Side-chain choices for a nanobody against an Enterobacterales transporter

The target is a transporter from Enterobacterales, possibly a single domain of it: MLSVRSFFAAAEGLFTDLESRIKGKRIVVLKWDAVPVLDAGGLDAFQRFVKRLPEGCELRISNLEFQPLRTMARAGIKPIPGRLTFFPNRTAALADLIS

The starting binder is a nanobody (VHH) of 126 residues: EVQLVESGGGVVQPGGSLRLSCAASGFTFSDYNMYWYRQAAGIERELIASIFSDGYTGYVDSVKGRFTISRDNSENTMYLQMNSLRAEDTGLYYCARPREWWLILIDPNGRLDPYWGQGTLVTVSS

This is the structural model for those sequences.
């Protein structure tokens, strides 16, 4: 199901709110299947969010759609051990934490 | 407007069974992972079981093999089947929903911060 929430069209406000909410968190899982398109503004907001992750906080991305995946790859975004990891789905992103 | 209403608690002897229900309203139930927590007297609420929107399930070791979580998306209801109940299973049982369907936040102790139901009491006593 395609999301019309415009998740990254309003991304600066959402990521700013997330920055405060992730303080003191060890793991943050973002499910991206509701984001069929990642534009330049959304990409920039995401990259700033990753750069500002609190020490000890790991960001896990799951369910990237085709276009956002290509956009991130073309921008040279790569996994960062202990900080940024990508998973095919949310179950994989949480498997080591719940089972 | 989000409402989670637990039911099915009661008094049961050790070795007995109970089935808890969590009726959900005010949101698109099928989009959300759902959780069962429990709280014994003097202890903080603890996660005991999870069921994802895709049907994946997880359990803490203390309930594996005895408890089964399930959901019926057409009825907006989650269930917890509890078998082989023990005195230490006594407590308030809460269903819980993450704050967003797209976001999971986990603290250093492995805990979530969800919306809570009101709880249903389970007493396992001889």
């Amino acid at each position: 199901m395609l999301s019309v929430r415009s998740f990254f069209a309003a991304a600066e406000g959402l990521f700013t709110d997330l920055e405060s909410r992730i303080k003191g968190k060890r793991i943050v899982v973002l499910k991206w299947d509701a984001v069929p398109v990642l534009d330049a503004g959304g990409l920039d907001a995401f990259q700033r969010f990753v750069k500002r992750l609190p020490e000890g906080c790991e960001l896990r991305i799951s369910n990237l759609e085709f276009q956002p995946l290509r956009t991130m790859a073309r921008a040279g975004i790569k996994p960062i051990p202990g900080r940024l990891t990508f998973f095919p789905n949310r179950t994989a992103a949480l498997a080591d934490l719940i089972s | 407007e989000v409402q989670l209403v637990e039911s099915g608690g009661g008094v049961v002897q050790p070795g007995g069974s109970l089935r808890l229900s969590c009726a959900a309203s005010g949101f698109t139930f099928s989009d959300y992972n759902m959780y069962w927590y429990r709280q014994a007297a003097g202890i903080e609420r603890e996660l005991i079981a999870s069921i994802f929107s895709d049907g994946y399930t997880g359990y803490v070791d203390s309930v594996k093999g005895r408890f089964t979580i399930s959901r019926d998306n057409s009825e907006n209801t989650m269930y917890l089947q509890m078998n082989s109940l023990r005195a230490e299973d006594t407590g308030l049982y809460y269903c819980a929903r993450p704050r967003e369907w797209w976001l999971i936040l986990i603290d250093p102790n492995g805990r979530l911060d969800p919306y809570w139901g009101q709880g249903t009491l389970v007493t396992v006593s001889s």

The site combines a strand, target residues Arg26 to Lys31, with neighboring helices. One helical surface presents Leu14, Leu18 and Arg21, and another presents Arg90, Thr91, Leu94, Leu97 and Ile98. The binder's CDR3 loop pairs with the strand through backbone hydrogen bonds, while CDR1 and CDR2 meet the helix bearing Arg90. Numbering is sequential along each chain and follows no antibody scheme.

All structures here are computed, so every effect on binding is a prediction rather than a measurement. Each candidate is made from, and compared with, the working design, meaning the best variant so far.

The first candidate carries Y59L in CDR2, and predicted binding is essentially unchanged. The binder's Tyr59 only grazes target Ile98, and leucine finds no lasting contact, so there seems to be little at stake here. Tyrosine stays.

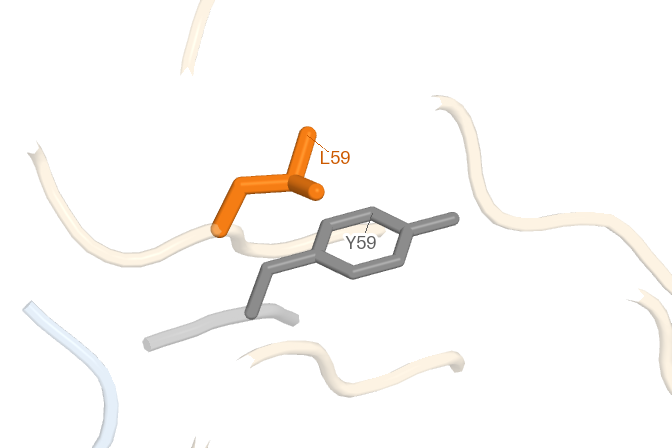
Y59L is shown with the old side chain in gray and the new in orange; target residues, blue in the close-ups, are too distant to be drawn here. Each close-up shows one of several predicted models, with close polar atoms joined by dashes; a bond that most other predictions lack is treated as absent in the text.

L105G, in CDR3, is expected to reduce affinity. The binder's Leu105 lies against target Arg21, Lys25 and Val28, a reminder that the carbon stems of charged residues can serve as packing surfaces. The glycine variant has no reliably modeled placement, but lost packing and a looser backbone are plausible causes. Leucine is retained.

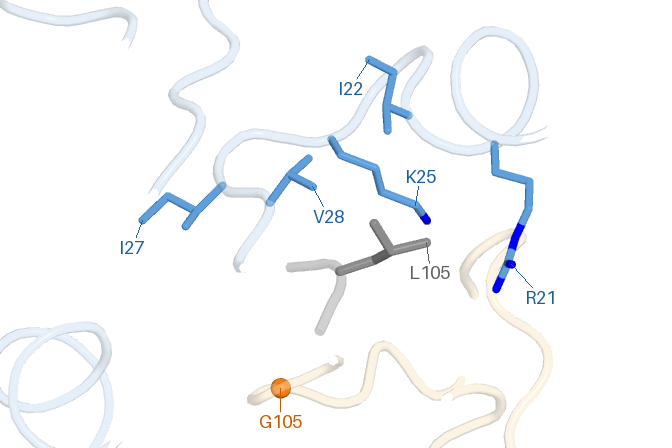
L105G is overlaid on the working design's pose, near target Arg21, Lys25 and Val28.

With L103V, predicted binding is weaker. The binder's Leu103 rests on target Leu18, while the valine variant's position is too uncertain to assign contacts. Valine is also hydrophobic, but it is shorter and branches closer to the backbone, so it may fail to reach the helix. The working design keeps leucine.

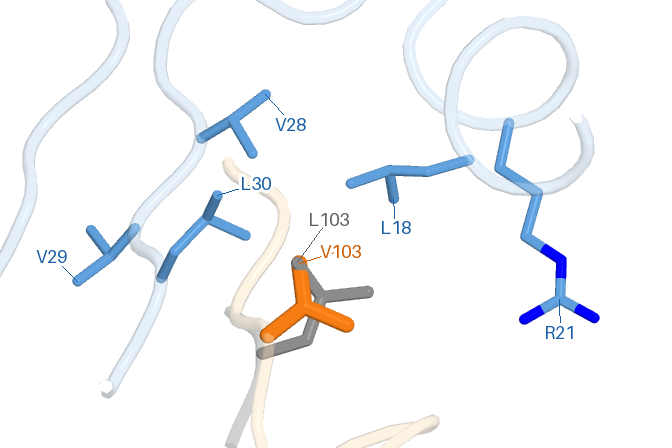
L103V is shown with target Leu18, Arg21 and Val28 to Leu30.

The substitution W102Q is expected to hurt binding. The binder's Trp102 packs against target Leu18 and Leu30 and pairs its backbone with that of Lys31. No dependable arrangement emerges for glutamine, whose smaller, polar side chain is presumably a poor partner for these leucines. The candidate is set aside.

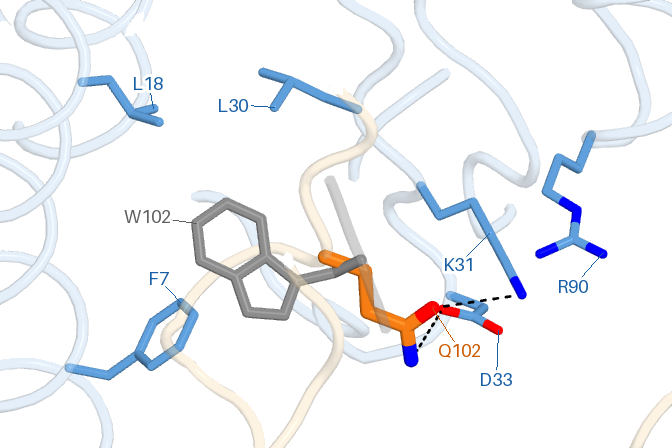
W102Q appears among target residues including Leu18, Leu30 and Lys31.

F52D, in CDR2, makes predicted binding much stronger. The binder's Phe52 lies across target Thr91, Leu94 and Ile98, whereas aspartate hydrogen-bonds to Thr91. Its neighbors adjust too: binder Ser53 gains a hydrogen bond to target Lys31, and binder Tyr56 gains packing on Asn89 and a backbone hydrogen bond to Thr91. The bonds from binder Asn33 to target Arg90 and from binder Asp54 to Thr91 are lost. A small hydrogen-bond acceptor may let the whole loop settle better than a bulky ring does. F52D enters the working design.

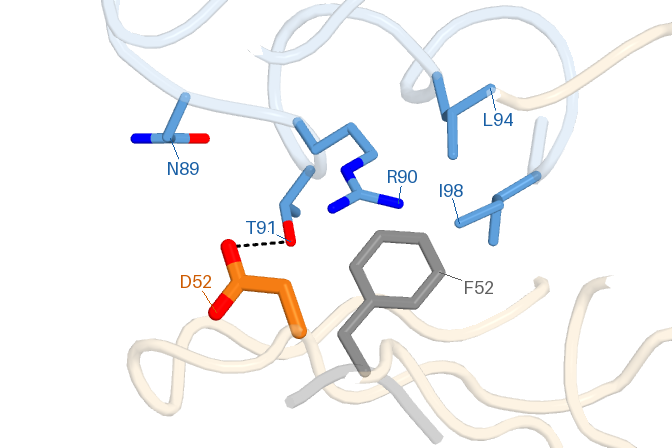
F52D is shown beside target Asn89, Arg90, Thr91, Leu94 and Ile98.

On this background, W102V is expected to reduce affinity sharply. The binder's Trp102 now covers target Leu14 as well as Leu18 and Leu30, and still pairs with the Lys31 backbone. The valine variant cannot be placed with confidence, and so short a side chain probably cannot span this hydrophobic patch. Tryptophan stays.

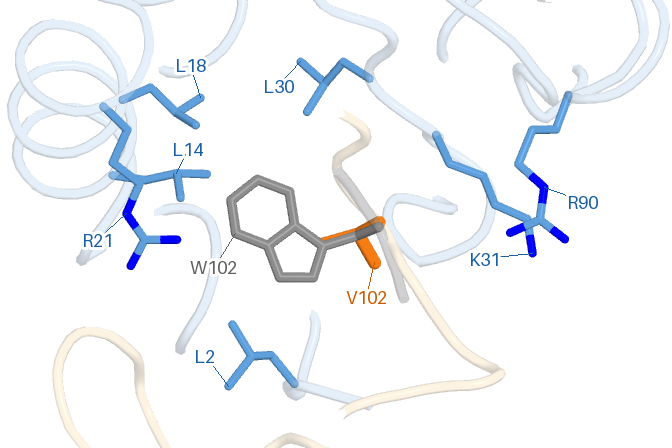
W102V is shown with target residues including Leu14, Leu18, Leu30 and Lys31.

Further along CDR3, G110A gives much weaker predicted binding. The binder's Gly110 only brushes target Arg26, and the alanine variant has no trustworthy bound model, so contacts do not explain the loss. Glycine may permit a backbone turn or a close approach that even a methyl group disrupts. It is retained.

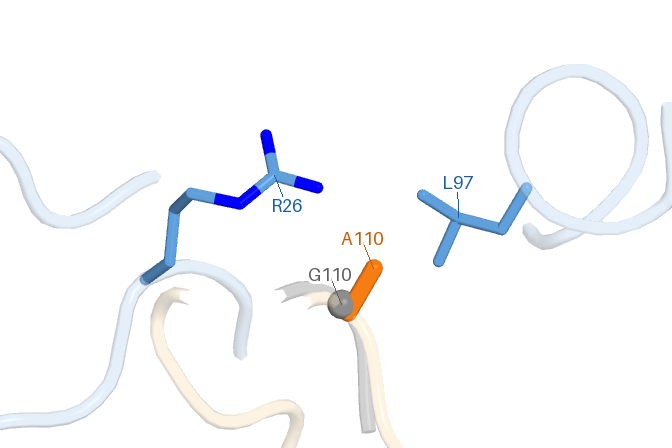
G110A is drawn with target Arg26 and Leu97.

G110E is also expected to hurt binding greatly. Glutamate could in principle turn glycine's faint contact with target Arg26 into a salt bridge, but no reliable complex supports that. Since both a small neutral side chain and a long acidic one fare badly, the likely requirement is glycine's flexibility or lack of bulk. The working design is unchanged.

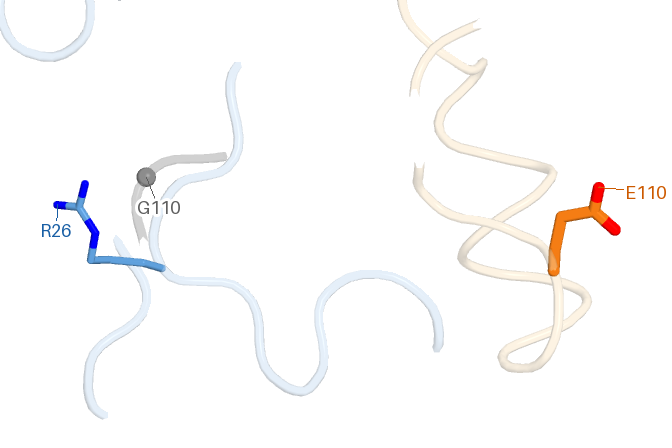
G110E is superimposed on the working design's pose, beside target Arg26.

The paired substitution I104T/I106V is expected to enhance affinity. At binder position 104, threonine preserves isoleucine's backbone pairing and packing with target Val29, and adds packing on Leu94 and a hydrogen bond to Arg90. At binder position 106, valine preserves the backbone bonds to target Arg26 and Ile27 and the packing on Ile27 and Leu97. The new contacts belong to threonine, but this candidate alone cannot divide the credit. Both substitutions are carried forward.

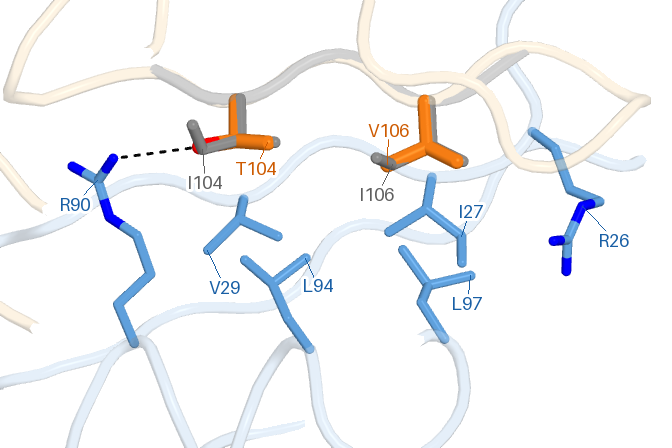
I104T/I106V is shown with target Arg26, Ile27, Val29, Arg90, Leu94 and Leu97.

V106I restores isoleucine while leaving binder Thr104 in place, and predicted binding is weaker. Either residue at 106 contacts target Arg26, Ile27 and Leu97 in the same way, but with isoleucine the hydrogen bond from binder Asp52 to target Thr91 disappears. The extra carbon may shift how the nanobody sits. Valine thus contributes in its own right on this background, and it stays.

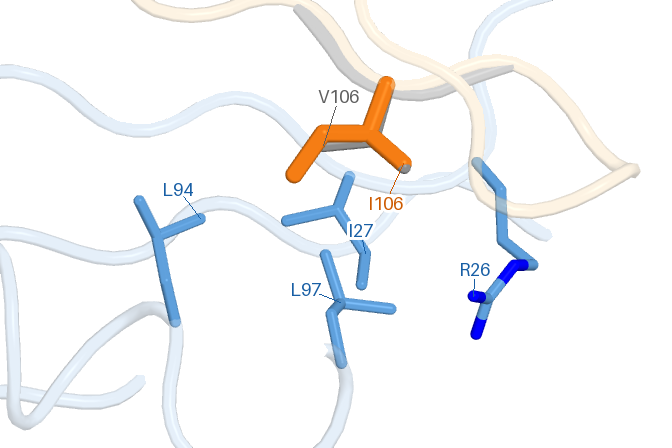
V106I is shown near target Arg26, Ile27, Leu94 and Leu97.

For W102L, predicted binding is far weaker. In the current model, binder Trp102 packs against target Val4, Phe7 and Leu30, so its partners vary between models, with Leu30 a constant. Leucine keeps the backbone bond to target Lys31 and touches Val4 and Lys31, but gives up Phe7 and Leu30. Elsewhere, binder Asp54 gains a salt bridge to Lys31, while binder Asp52 loses its bond to Thr91. Hydrophobic character alone appears insufficient without the broad ring, and tryptophan is kept.

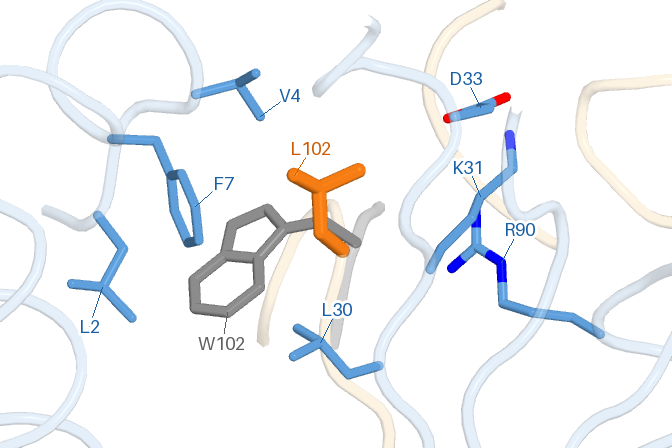
W102L appears with target residues including Val4, Phe7, Leu30 and Lys31.

In CDR1, N33D is expected to help binding. The binder's Asn33 packs against target Arg90, and aspartate keeps that contact while adding a salt bridge. Binder Asp52 also gains a hydrogen bond to the backbone of target Thr91. The benefit may come from adding a complementary charge with almost no change in shape, from better seating of CDR2, or from both. N33D joins the working design.

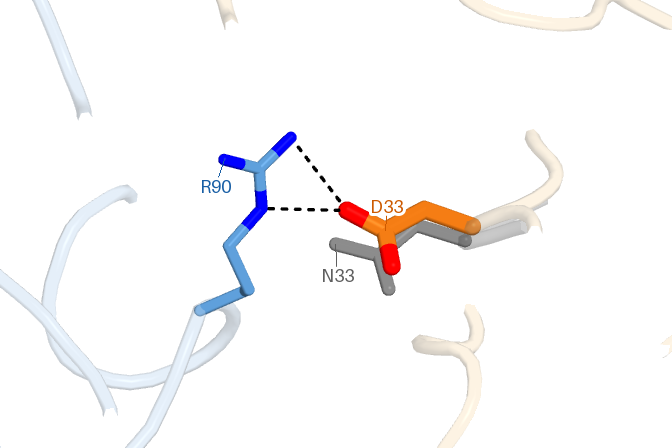
N33D is shown next to target Arg90.

E100D/W101P leaves predicted binding about where it was. Aspartate at binder position 100 maintains glutamate's salt bridge to target Arg21. At binder position 101, tryptophan's packing on target Ala34 gives way to a hydrogen bond between the proline backbone and target Arg90. This tryptophan seems much more replaceable than its neighbor Trp102, at least within this pair. Neither substitution is adopted.

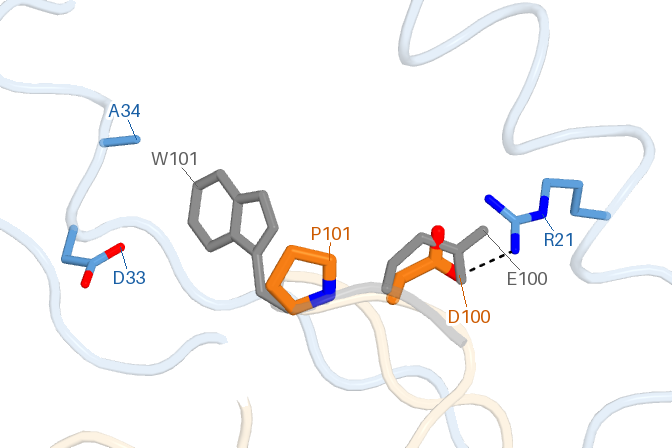
E100D/W101P is drawn with target Arg21, Asp33 and Ala34.

E100D alone has no clear effect on predicted affinity. Both acids reach target Arg21, whose long, flexible side chain can presumably accommodate the difference in length. The working design keeps Glu100.

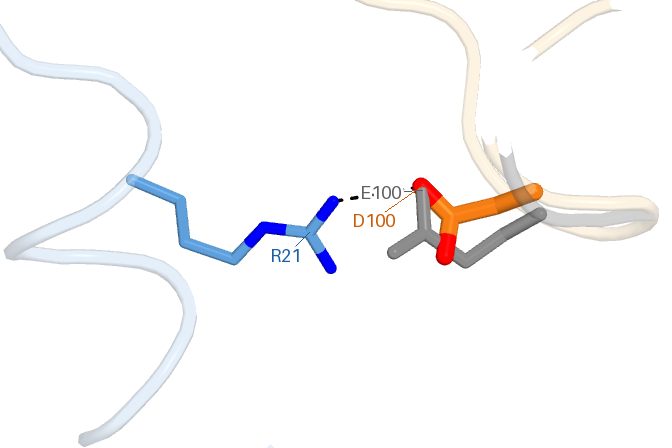
E100D is shown beside target Arg21.

With D33L, predicted binding is about the same. Leucine still packs against target Arg90 but cannot form the salt bridge. Binder Asp31 gains a backbone hydrogen bond to Arg90, and binder Asp52 packs against that arginine and bonds to its backbone. Meanwhile, hydrogen bonds from binder Asp52, Ser53 and Asp54 to target Thr91, Lys31 and Asn63, respectively, are lost. These changes appear to cancel, suggesting that charge at position 33 is dispensable when neighbors can rearrange. Aspartate remains.

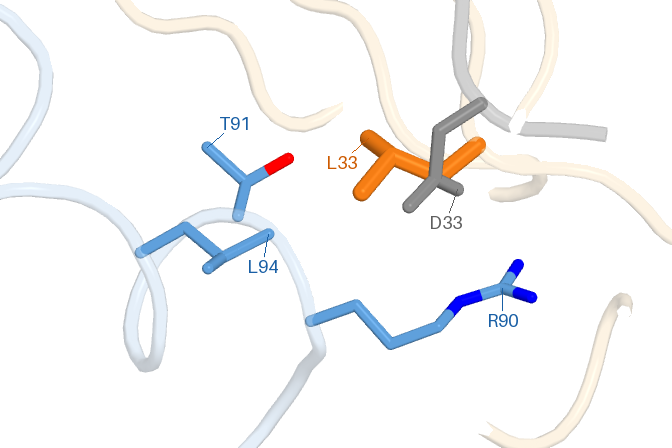
D33L is shown with target Arg90, Thr91 and Leu94.

D52F/W102F is expected to reduce affinity greatly. At binder position 52, phenylalanine replaces the hydrogen bonds to target Thr91 with packing on Arg90, Thr91 and Leu94. Binder Asp54 loses its bond to target Asn63, and binder Tyr56 loses its Asn89 packing and its backbone bond to Thr91. Binder Phe102 retains target Leu14 and the Lys31 backbone pairing, but exchanges Leu18 and Leu30 for Phe8 and Ala34. Earlier candidates make either substitution a plausible cause, and their shares cannot be separated here. Both are discarded.

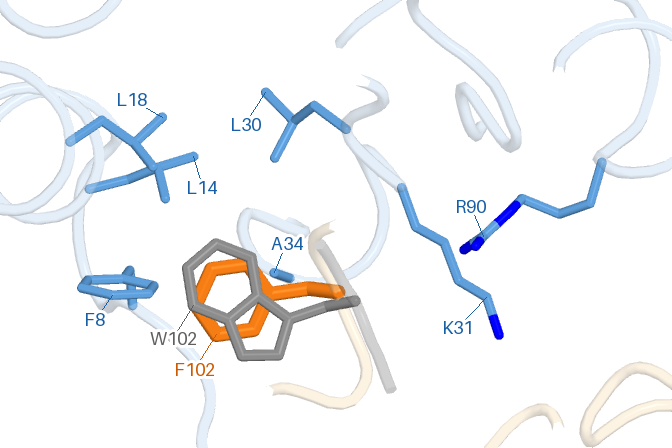
The W102F substitution is shown with target residues including Phe8, Leu14, Leu18, Leu30 and Ala34.

S50I, in CDR2, is predicted to be roughly neutral. The binder's Ser50 scarcely reaches target Ile98, while isoleucine packs against both Leu94 and Ile98. However, binder Thr104 loses its own contact with Leu94, so the new packing may simply replace the old. Serine is kept.

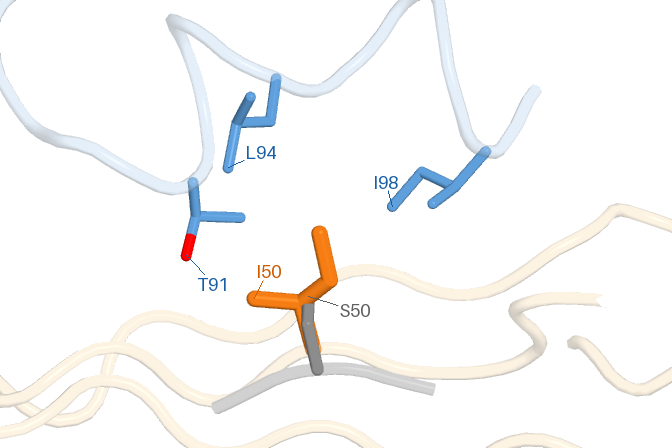
S50I is drawn near target Thr91, Leu94 and Ile98.

D33E makes predicted binding much weaker. Like aspartate, glutamate packs against target Arg90 and forms a salt bridge with it, but binder Asp52 loses its hydrogen bond to the Thr91 backbone. That is a small visible change for so large an effect. One possibility is that the longer acid displaces the neighboring loop, since aspartate and leucine at position 33 both let Asp52 reach the target backbone. Aspartate stays.

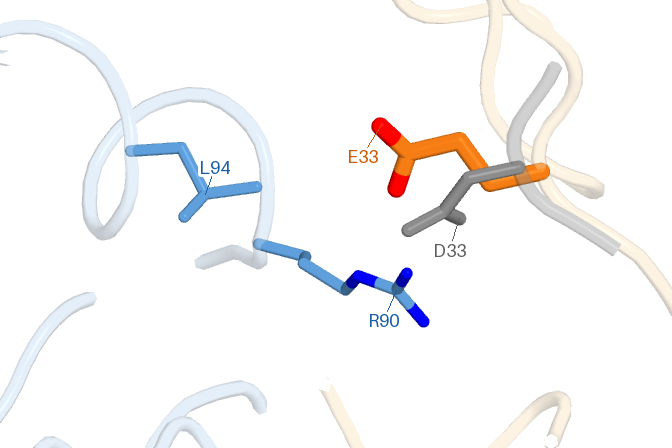
D33E is shown with target Arg90 and Leu94.

The best design overall carries N33D/F52D/I104T/I106V, and its predicted binding is much stronger than that of the start, with a confidently modeled interface. Its sequence is: EVQLVESGGGVVQPGGSLRLSCAASGFTFSDYDMYWYRQAAGIERELIASIDSDGYTGYVDSVKGRFTISRDNSENTMYLQMNSLRAEDTGLYYCARPREWWLTLVDPNGRLDPYWGQGTLVTVSS

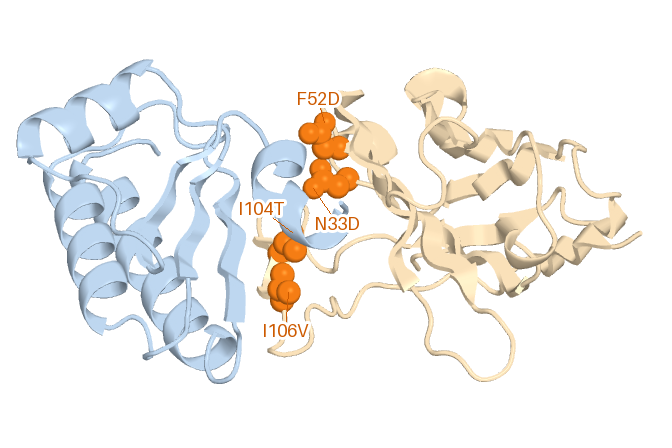
The whole final complex is shown with the target in pale blue, the binder in pale orange and the side chains of N33D/F52D/I104T/I106V as orange spheres.

Against this target, the predictions favor a CDR3 that pairs with the target strand through the backbones of binder residues 102, 104 and 106, while its side chains cover the surrounding hydrophobic surface. That means a broad tryptophan at 102, leucines at 103 and 105, and valine in preference to isoleucine at 106, alongside Thr104. Facing target Arg90 and Thr91, they favor compact residues: a hydrogen-bonding aspartate at binder position 52, and aspartate at 33, where leucine does about as well. Either acid at binder position 100 serves target Arg21, and positions 50, 59 and 101 tolerate the substitutions tried.

The predictions argue against shrinking binder residues 102, 103 or 105, placing phenylalanine at 52, lengthening the acid at 33, or giving Gly110 a side chain.